# Mutating a nanobody against an oxidoreductase

The starting design is a 122-residue nanobody modelled against two helices of an oxidoreductase and an adjoining loop. All structures and binding effects described here come from computation, not measurement.

Target sequence: MAWWRRRKGGRTSGGSAAPSKDDARRARKHFTEFASSRRGVEAFVEPATHVTATTVILIAHDGEWTRRAVASREDGFRIATELQLPTYDVNQTGYPQRMRDWNARQRGR

Starting nanobody: QVQLVESGGALVQPGGSLRLSCAASGFTVSKSFMRWYRQAPGKEREWVAGITANGGDTSYEDSVEGRFTISRDDARNTVYLQMNSLKPEDTAVYYCTKRELIPGSNKTYEYWGQGTQVTVSS

Numbering runs sequentially along each chain, without an antibody scheme. Target residues are always identified as such; all others belong to the nanobody.

In CDR1, Phe33 spans the helices, resting against target Thr32, Leu83 and Gln84. In CDR2, Thr52 and Ala53 meet target Glu82, while Asp57 forms a salt bridge with target Arg28. In CDR3, Arg99 hydrogen-bonds to the backbone of target Ala35 and Leu83, and Leu101, Asn106 and Thr108 gather around target Pro86. Framework residues Tyr37 and Trp47 lie against target Ser36, and Asp62 and Glu65 pair with target Lys29.

Each variant is made from, and compared with, the baseline: the best design so far.

## T58I and T108S

How does binding shift, if at all, with T58I and T108S?

It is predicted to shift downward. Position 58 has no lasting contact either way. Ser108 lacks threonine's methyl group and gives up the packing on target Pro86, which may account for the decline.

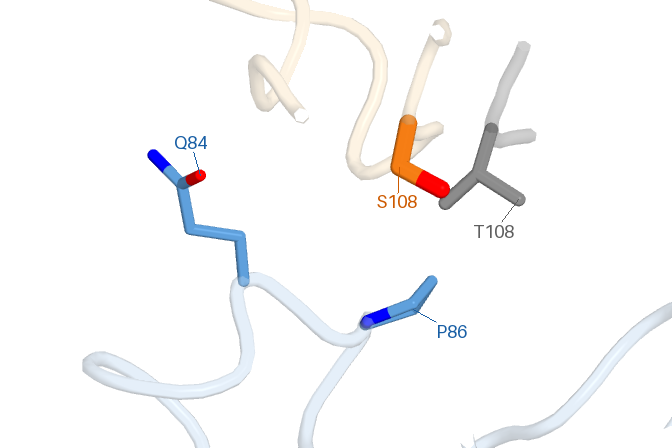
T108S near target Gln84 and Pro86, with the old side chain gray, the new one orange and target residues blue. The close-ups each come from a single predicted structure, whose polar contacts are dashed; the text follows the consensus of the predictions, so the two can differ.

## R99K, L101T and N106G

If built, would the R99K, L101T and N106G variant beat the baseline?

Probably not; it is predicted to fall far short. No reliable bound arrangement emerges, so its contacts are unknown. Lysine may not reproduce arginine's hydrogen bonds, and the smaller Thr101 and Gly106 offer less surface to cover target Pro86.

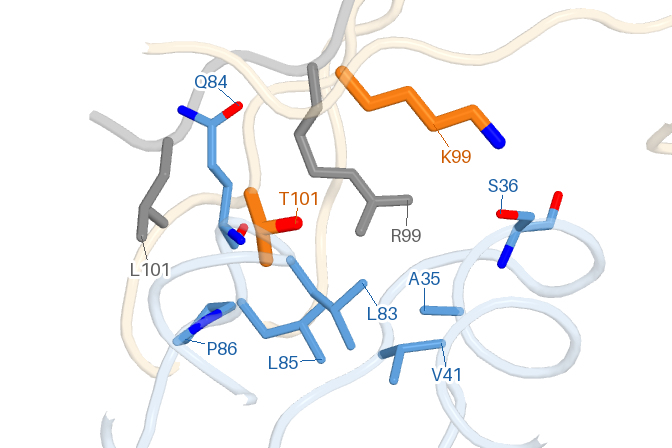
L101T and R99K, overlaid on the baseline's pose, near target Ala35, Leu83, Gln84 and Pro86.

## L101F, N106H and T108M

Is binding worse or better with L101F, N106H and T108M?

Worse, by prediction. His106 trades target Pro86 for a hydrogen bond to target Tyr88, and Met108 reaches target Gly40. However, Phe101 touches only target Pro86, whereas leucine also covers target Gln84 and Leu85. Leucine's branched shape may follow this loop more closely.

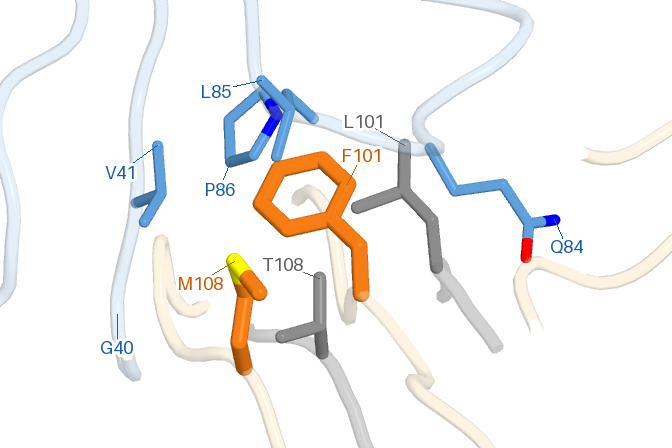
L101F and T108M beside target Gly40, Gln84, Leu85 and Pro86.

## G55L, S59F and L101N

Should G55L, S59F and L101N count as a gain-of-binding variant?

No, it loses predicted binding. Leu55, like glycine, only grazes target Glu82, and Phe59 adds packing on target Arg28. The polar Asn101 lets go of target Leu85 and Pro86, a hydrophobic loss that may outweigh the addition.

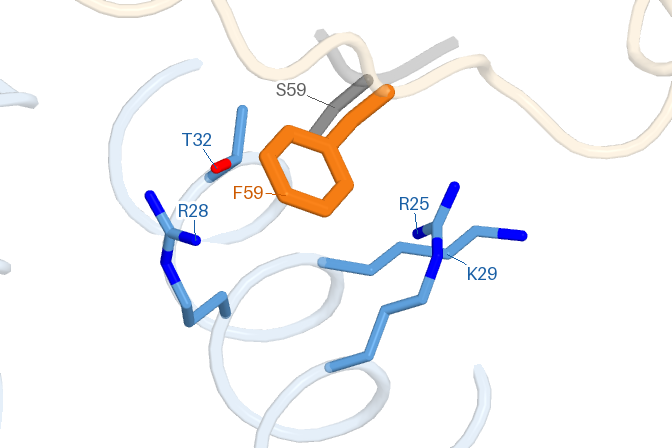
S59F beside target Arg28, Lys29 and Thr32.

## D57E and R99F

Is binding gained or reduced with D57E and R99F?

Greatly reduced in the prediction, which cannot place the nanobody with confidence. Glu57 keeps the charge that pairs with target Arg28. A phenylalanine side chain cannot donate Arg99's hydrogen bonds to the target backbone, making R99F the likelier cause.

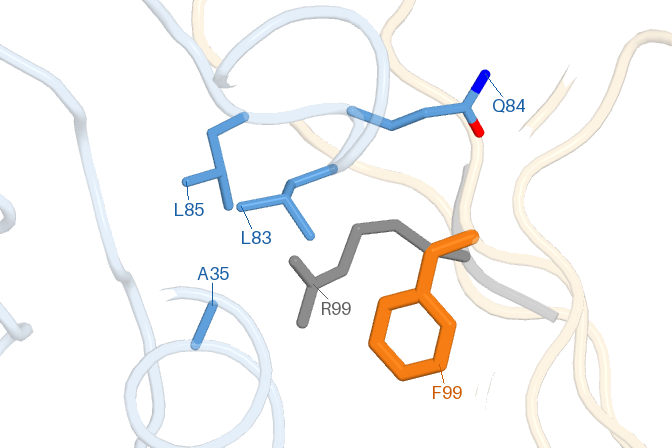
R99F among target Ala35, Leu83, Gln84 and Leu85.

## F33N and D57Q

Which way, if any, does binding move with F33N and D57Q?

Predicted binding moves sharply downward, with no dependable pose. The variant removes both the ring spanning the target's helices and the charge paired with target Arg28. Either loss could be responsible.

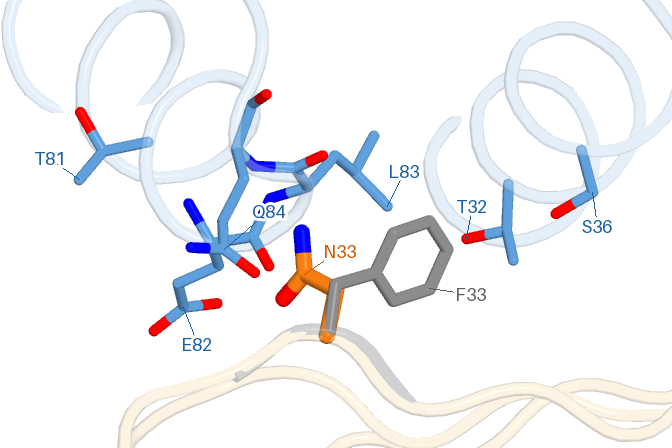
F33N, overlaid on the baseline's pose, near target Thr32, Leu83 and Gln84.

## S32A and N106F

Would a nanobody carrying S32A and N106F outbind the baseline?

Probably not; it is expected to fall short. Position 32 only brushes target Gln84 before and after. Phe106 packs against target Tyr88 in place of target Pro86, and this aromatic pairing may be a poor exchange.

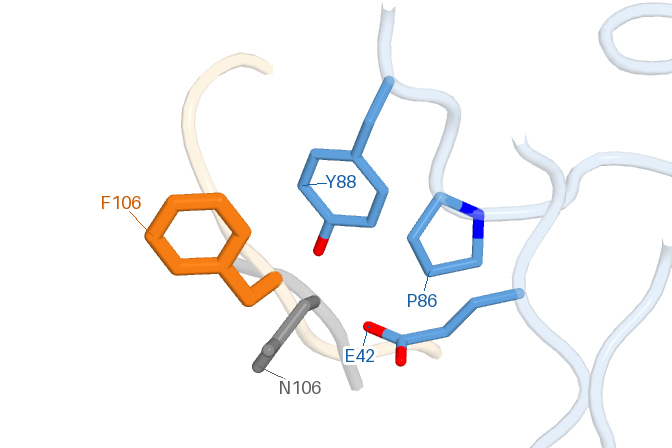
N106F near target Glu42, Pro86 and Tyr88.

## T52S, A53G and N106P

Do T52S, A53G and N106P make binding worse or better?

Neither; predicted binding is about the same, and the baseline stays. Ser52 eases away from target Glu82, but Gly53 keeps its backbone hydrogen bond to that residue, which needs no side chain. Pro106 shifts to target Glu42, while Arg35 and Trp47 gain hydrogen bonds to target Ser36. Gains and losses may cancel.

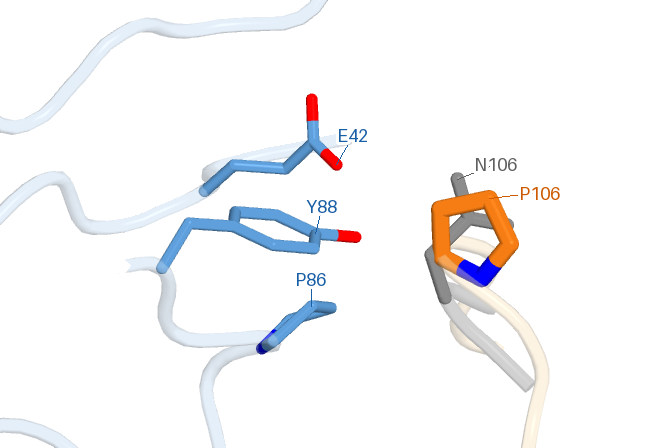
N106P near target Glu42, Pro86 and Tyr88.

## F33L, N106F and T108Y

Do F33L, N106F and T108Y amount to a gain of binding?

No, computed binding drops. Tyr108 hydrogen-bonds to the backbone of target Gly40 and Val41, and Phe106 again meets target Tyr88. Leu33 keeps the backbone hydrogen bond to target Gln84 but loses phenylalanine's packing, suggesting that hydrophobicity alone is insufficient there.

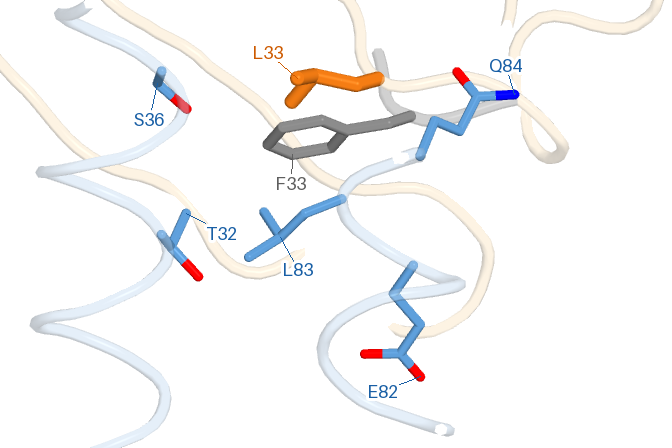
F33L beside target Thr32, Leu83 and Gln84.

## K31T and G55S

Is binding gained or reduced with K31T and G55S?

Gained, by a large predicted margin, and both mutations enter the baseline. Position 31 still only skims target Gln84. Where glycine hardly reaches target Glu82, Ser55 hydrogen-bonds to it through side chain and backbone, and also bonds to target Arg78. A hydroxyl can both donate and accept, suiting this oppositely charged pair. That plausibly outweighs Thr108 loosening from target Pro86, though neither mutation is tested alone.

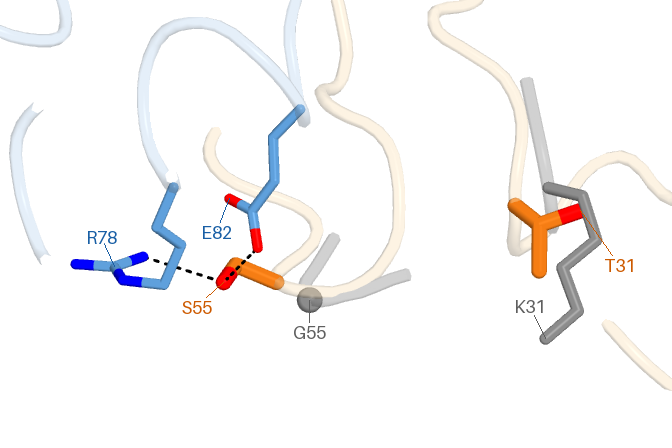
G55S and K31T with target Arg78 and Glu82.

## T52S and T108S

How does binding respond, if at all, to T52S and T108S?

It is predicted to fall steeply. Ser52 still rests on target Glu82, Ser108 loses only faint contact with target Gln84 and Pro86, and Arg35 gains a hydrogen bond to target Ser36. These contacts do not explain so large a drop.

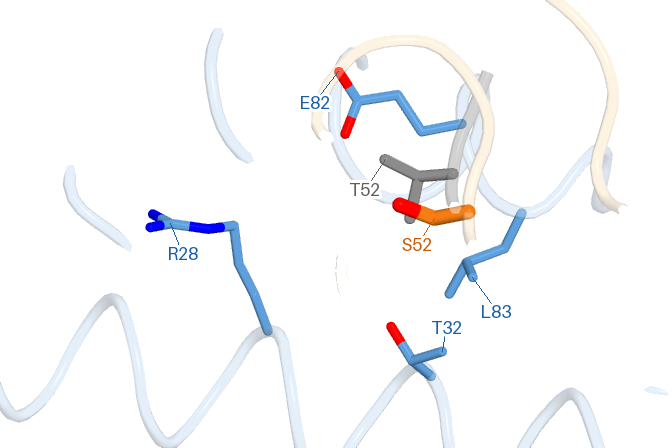
T52S among target Arg28, Thr32, Glu82 and Leu83.

## T52S, G104A and Y109I

Assuming it were built, would the T52S, G104A and Y109I variant beat the baseline?

Most likely, yes; predicted binding improves, and all three mutations are carried forward. Ser52 stays against target Glu82, and positions 104 and 109 have no lasting target contact before or after.

Elsewhere, Phe33 moves from target Thr32 to target Ala35 and Ser36, losing its backbone bond to target Gln84. Arg35 replaces Tyr37 in bonding to the backbone of target Ser36. The benefit may come indirectly from this reseating, and no single mutation can be credited.

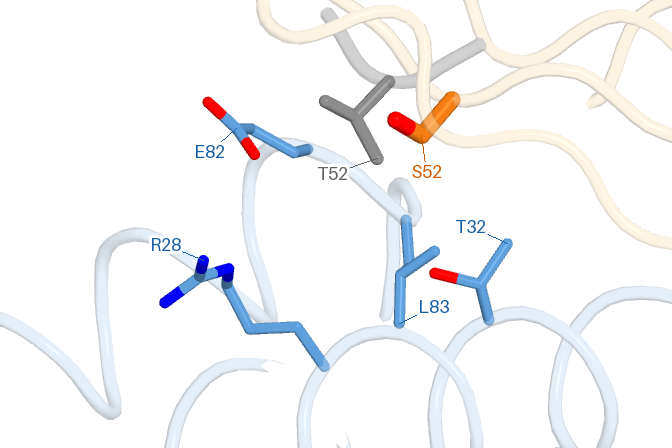
T52S with target Arg28, Thr32, Glu82 and Leu83.

## S55G and N106F

Is binding worse or better with S55G and N106F?

Much worse, as modelled. Gly55 loses serine's hydrogen bond to target Glu82. In this baseline, Asn106 touches target Pro86 and hydrogen-bonds to target Tyr88, whereas Phe106 merely leans on the tyrosine. Both polar losses probably contribute.

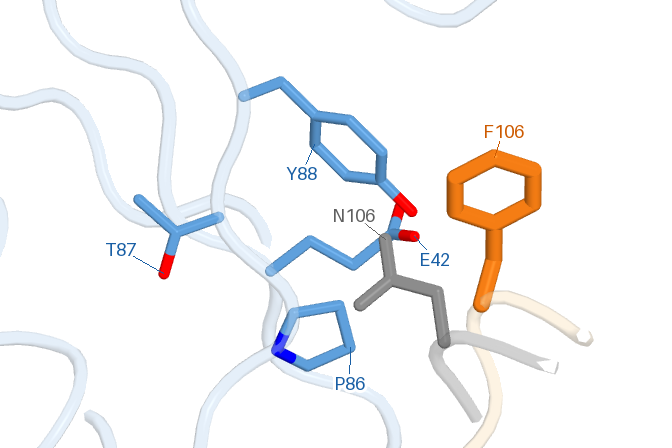
N106F beside target Pro86, Thr87 and Tyr88.

## N54G and S59Y

Should N54G with S59Y be considered a gain-of-binding variant?

No, it is predicted to lose heavily. Gly54 gives up asparagine's packing on target Glu82, and Ala53 loses its backbone bond to that residue. Tyr59 exchanges target Glu33 for target Lys29, while Phe33 slips off target Ala35 and Gln84. A loosened CDR2 grip is a plausible cause.

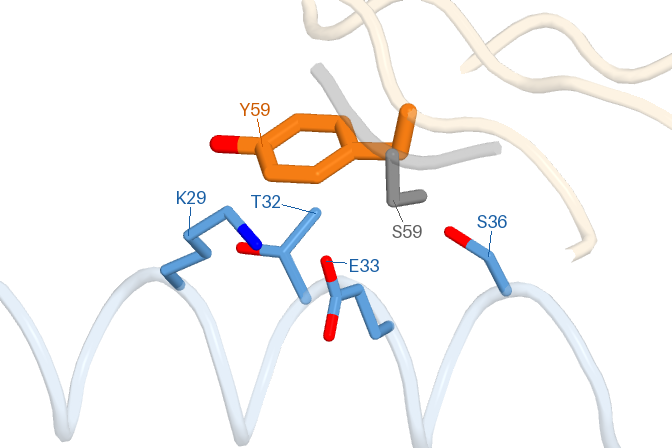
S59Y along target Lys29, Thr32, Glu33 and Ser36.

## R99Y and L101P

Do R99Y and L101P raise or reduce binding?

They greatly reduce predicted binding and leave the pose uncertain. Tyrosine is unlikely to bridge the backbone of target Ala35 and Leu83 as arginine does. Proline may bend CDR3 and forfeit leucine's packing along target Gln84 to Pro86.

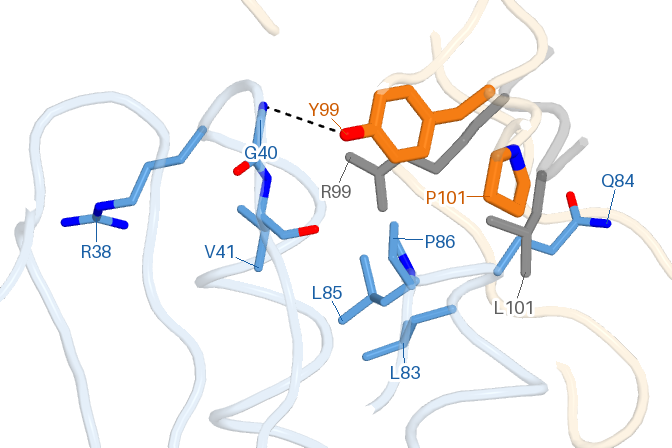
R99Y and L101P near target Leu83, Gln84, Leu85 and Pro86.

## R35S, S59H and N106W

Does binding shift with R35S, S59H and N106W?

It shifts far downward in the prediction. Trp106 keeps asparagine's partners, target Pro86 and Tyr88. The short Ser35 no longer reaches target Ser36, His59 loses target Glu33, and Phe33 slides back toward target Thr32. Those changes seem likelier causes than the tryptophan.

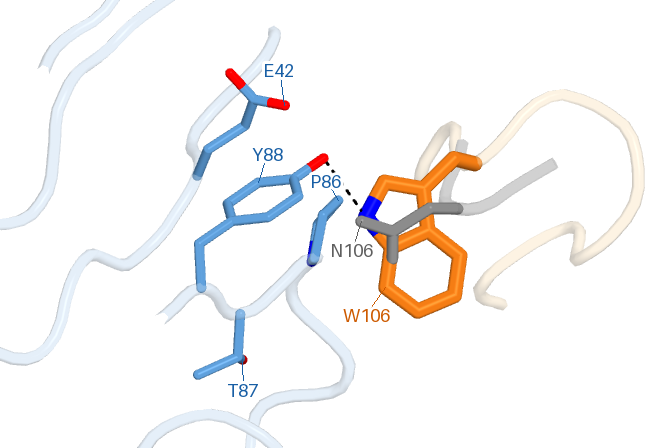
N106W beside target Pro86, Thr87 and Tyr88.

## S55N, R99E and N106M

Would the S55N, R99E and N106M variant outperform the baseline?

Probably not; it is predicted to lag far behind, and no trustworthy complex emerges. All three mutations replace hydrogen-bonding residues. Glu99 looks especially unsuitable, since its negative charge would face the target backbone carbonyls that arginine engages.

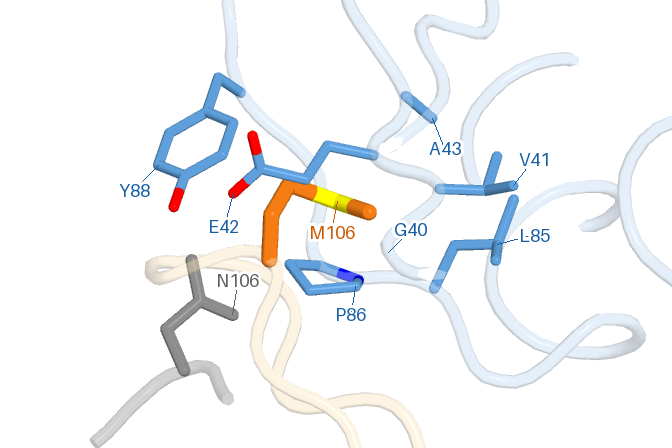
N106M, overlaid on the baseline's pose, near target Glu42, Pro86 and Tyr88.

## R35N, S52T and T58F

Is binding better or worse with R35N, S52T and T58F?

Worse, as computed. Asn35 hydrogen-bonds to target Ser36 but lacks arginine's packing and bond to its backbone. Thr52 only grazes target Glu82, and Phe58 loses the backbone bond that Thr58 now makes to target Lys29. Together these losses may outweigh Ser55 regaining its bond to target Arg78.

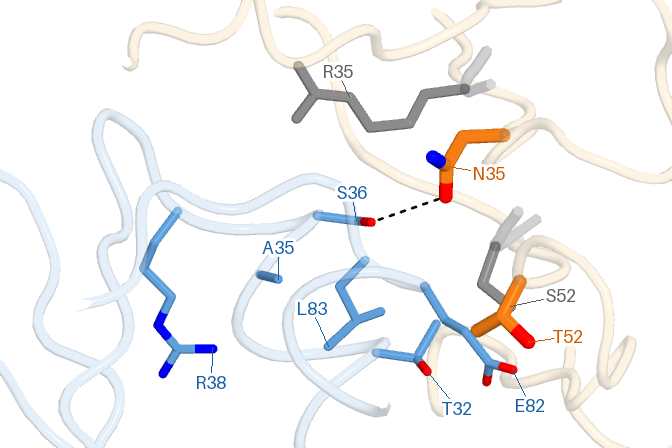
R35N and S52T among target Thr32, Ser36, Glu82 and Leu83.

## F33N and S55N

Do F33N and S55N make a gain-of-binding variant?

No, predicted binding falls sharply, with no credible placement on the target. Asn33 is probably too small and polar to replace a ring lying against target Ala35, Ser36, Leu83 and Gln84. Asn55 may also miss serine's bond to target Glu82.

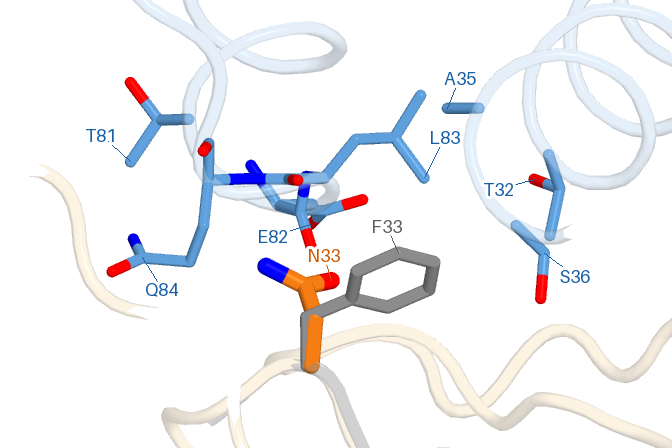
F33N, overlaid on the baseline's pose, near target Ala35, Ser36, Leu83 and Gln84.

## What this target wants from a binder

The best design carries K31T, T52S, G55S, G104A and Y109I. It is predicted to bind far better than the start, through a confidently modelled interface.

Final nanobody: QVQLVESGGALVQPGGSLRLSCAASGFTVSTSFMRWYRQAPGKEREWVAGISANSGDTSYEDSVEGRFTISRDDARNTVYLQMNSLKPEDTAVYYCTKRELIPASNKTIEYWGQGTQVTVSS

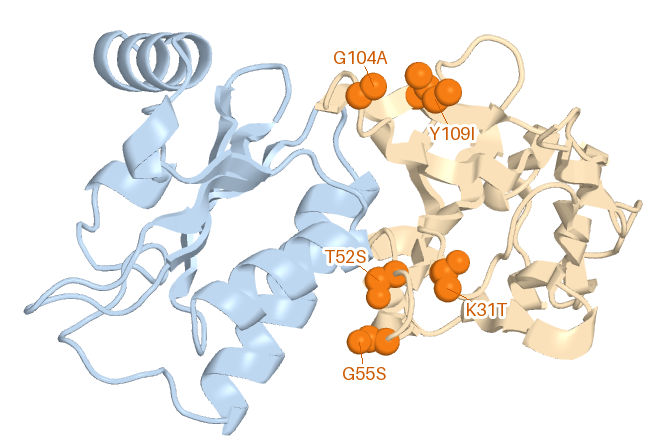
The whole final complex, with the target pale blue, the nanobody pale orange and side chains that differ from the start as orange spheres.

Because mutations always come in groups, preferences at single positions are inferences. At the core, the predictions favor an aromatic Phe33 across the helices, Arg99 donating hydrogen bonds to the backbone of target Ala35 and Leu83, and a branched, hydrophobic Leu101 along target Gln84 to Pro86.

Around target Glu82, they favor compact CDR2 residues, including a hydroxyl at position 55. Arg35 and Trp47 hold target Ser36, Asn106 bonds to target Tyr88, and Thr108 rests on target Pro86.

The predictions disfavor every variant that replaces Phe33, Arg35, Arg99, Leu101 or Thr108, puts a ring at position 59, or puts an aromatic residue at 106. They favor preserving the core and adding well-placed polar contacts over adding bulk at the edges.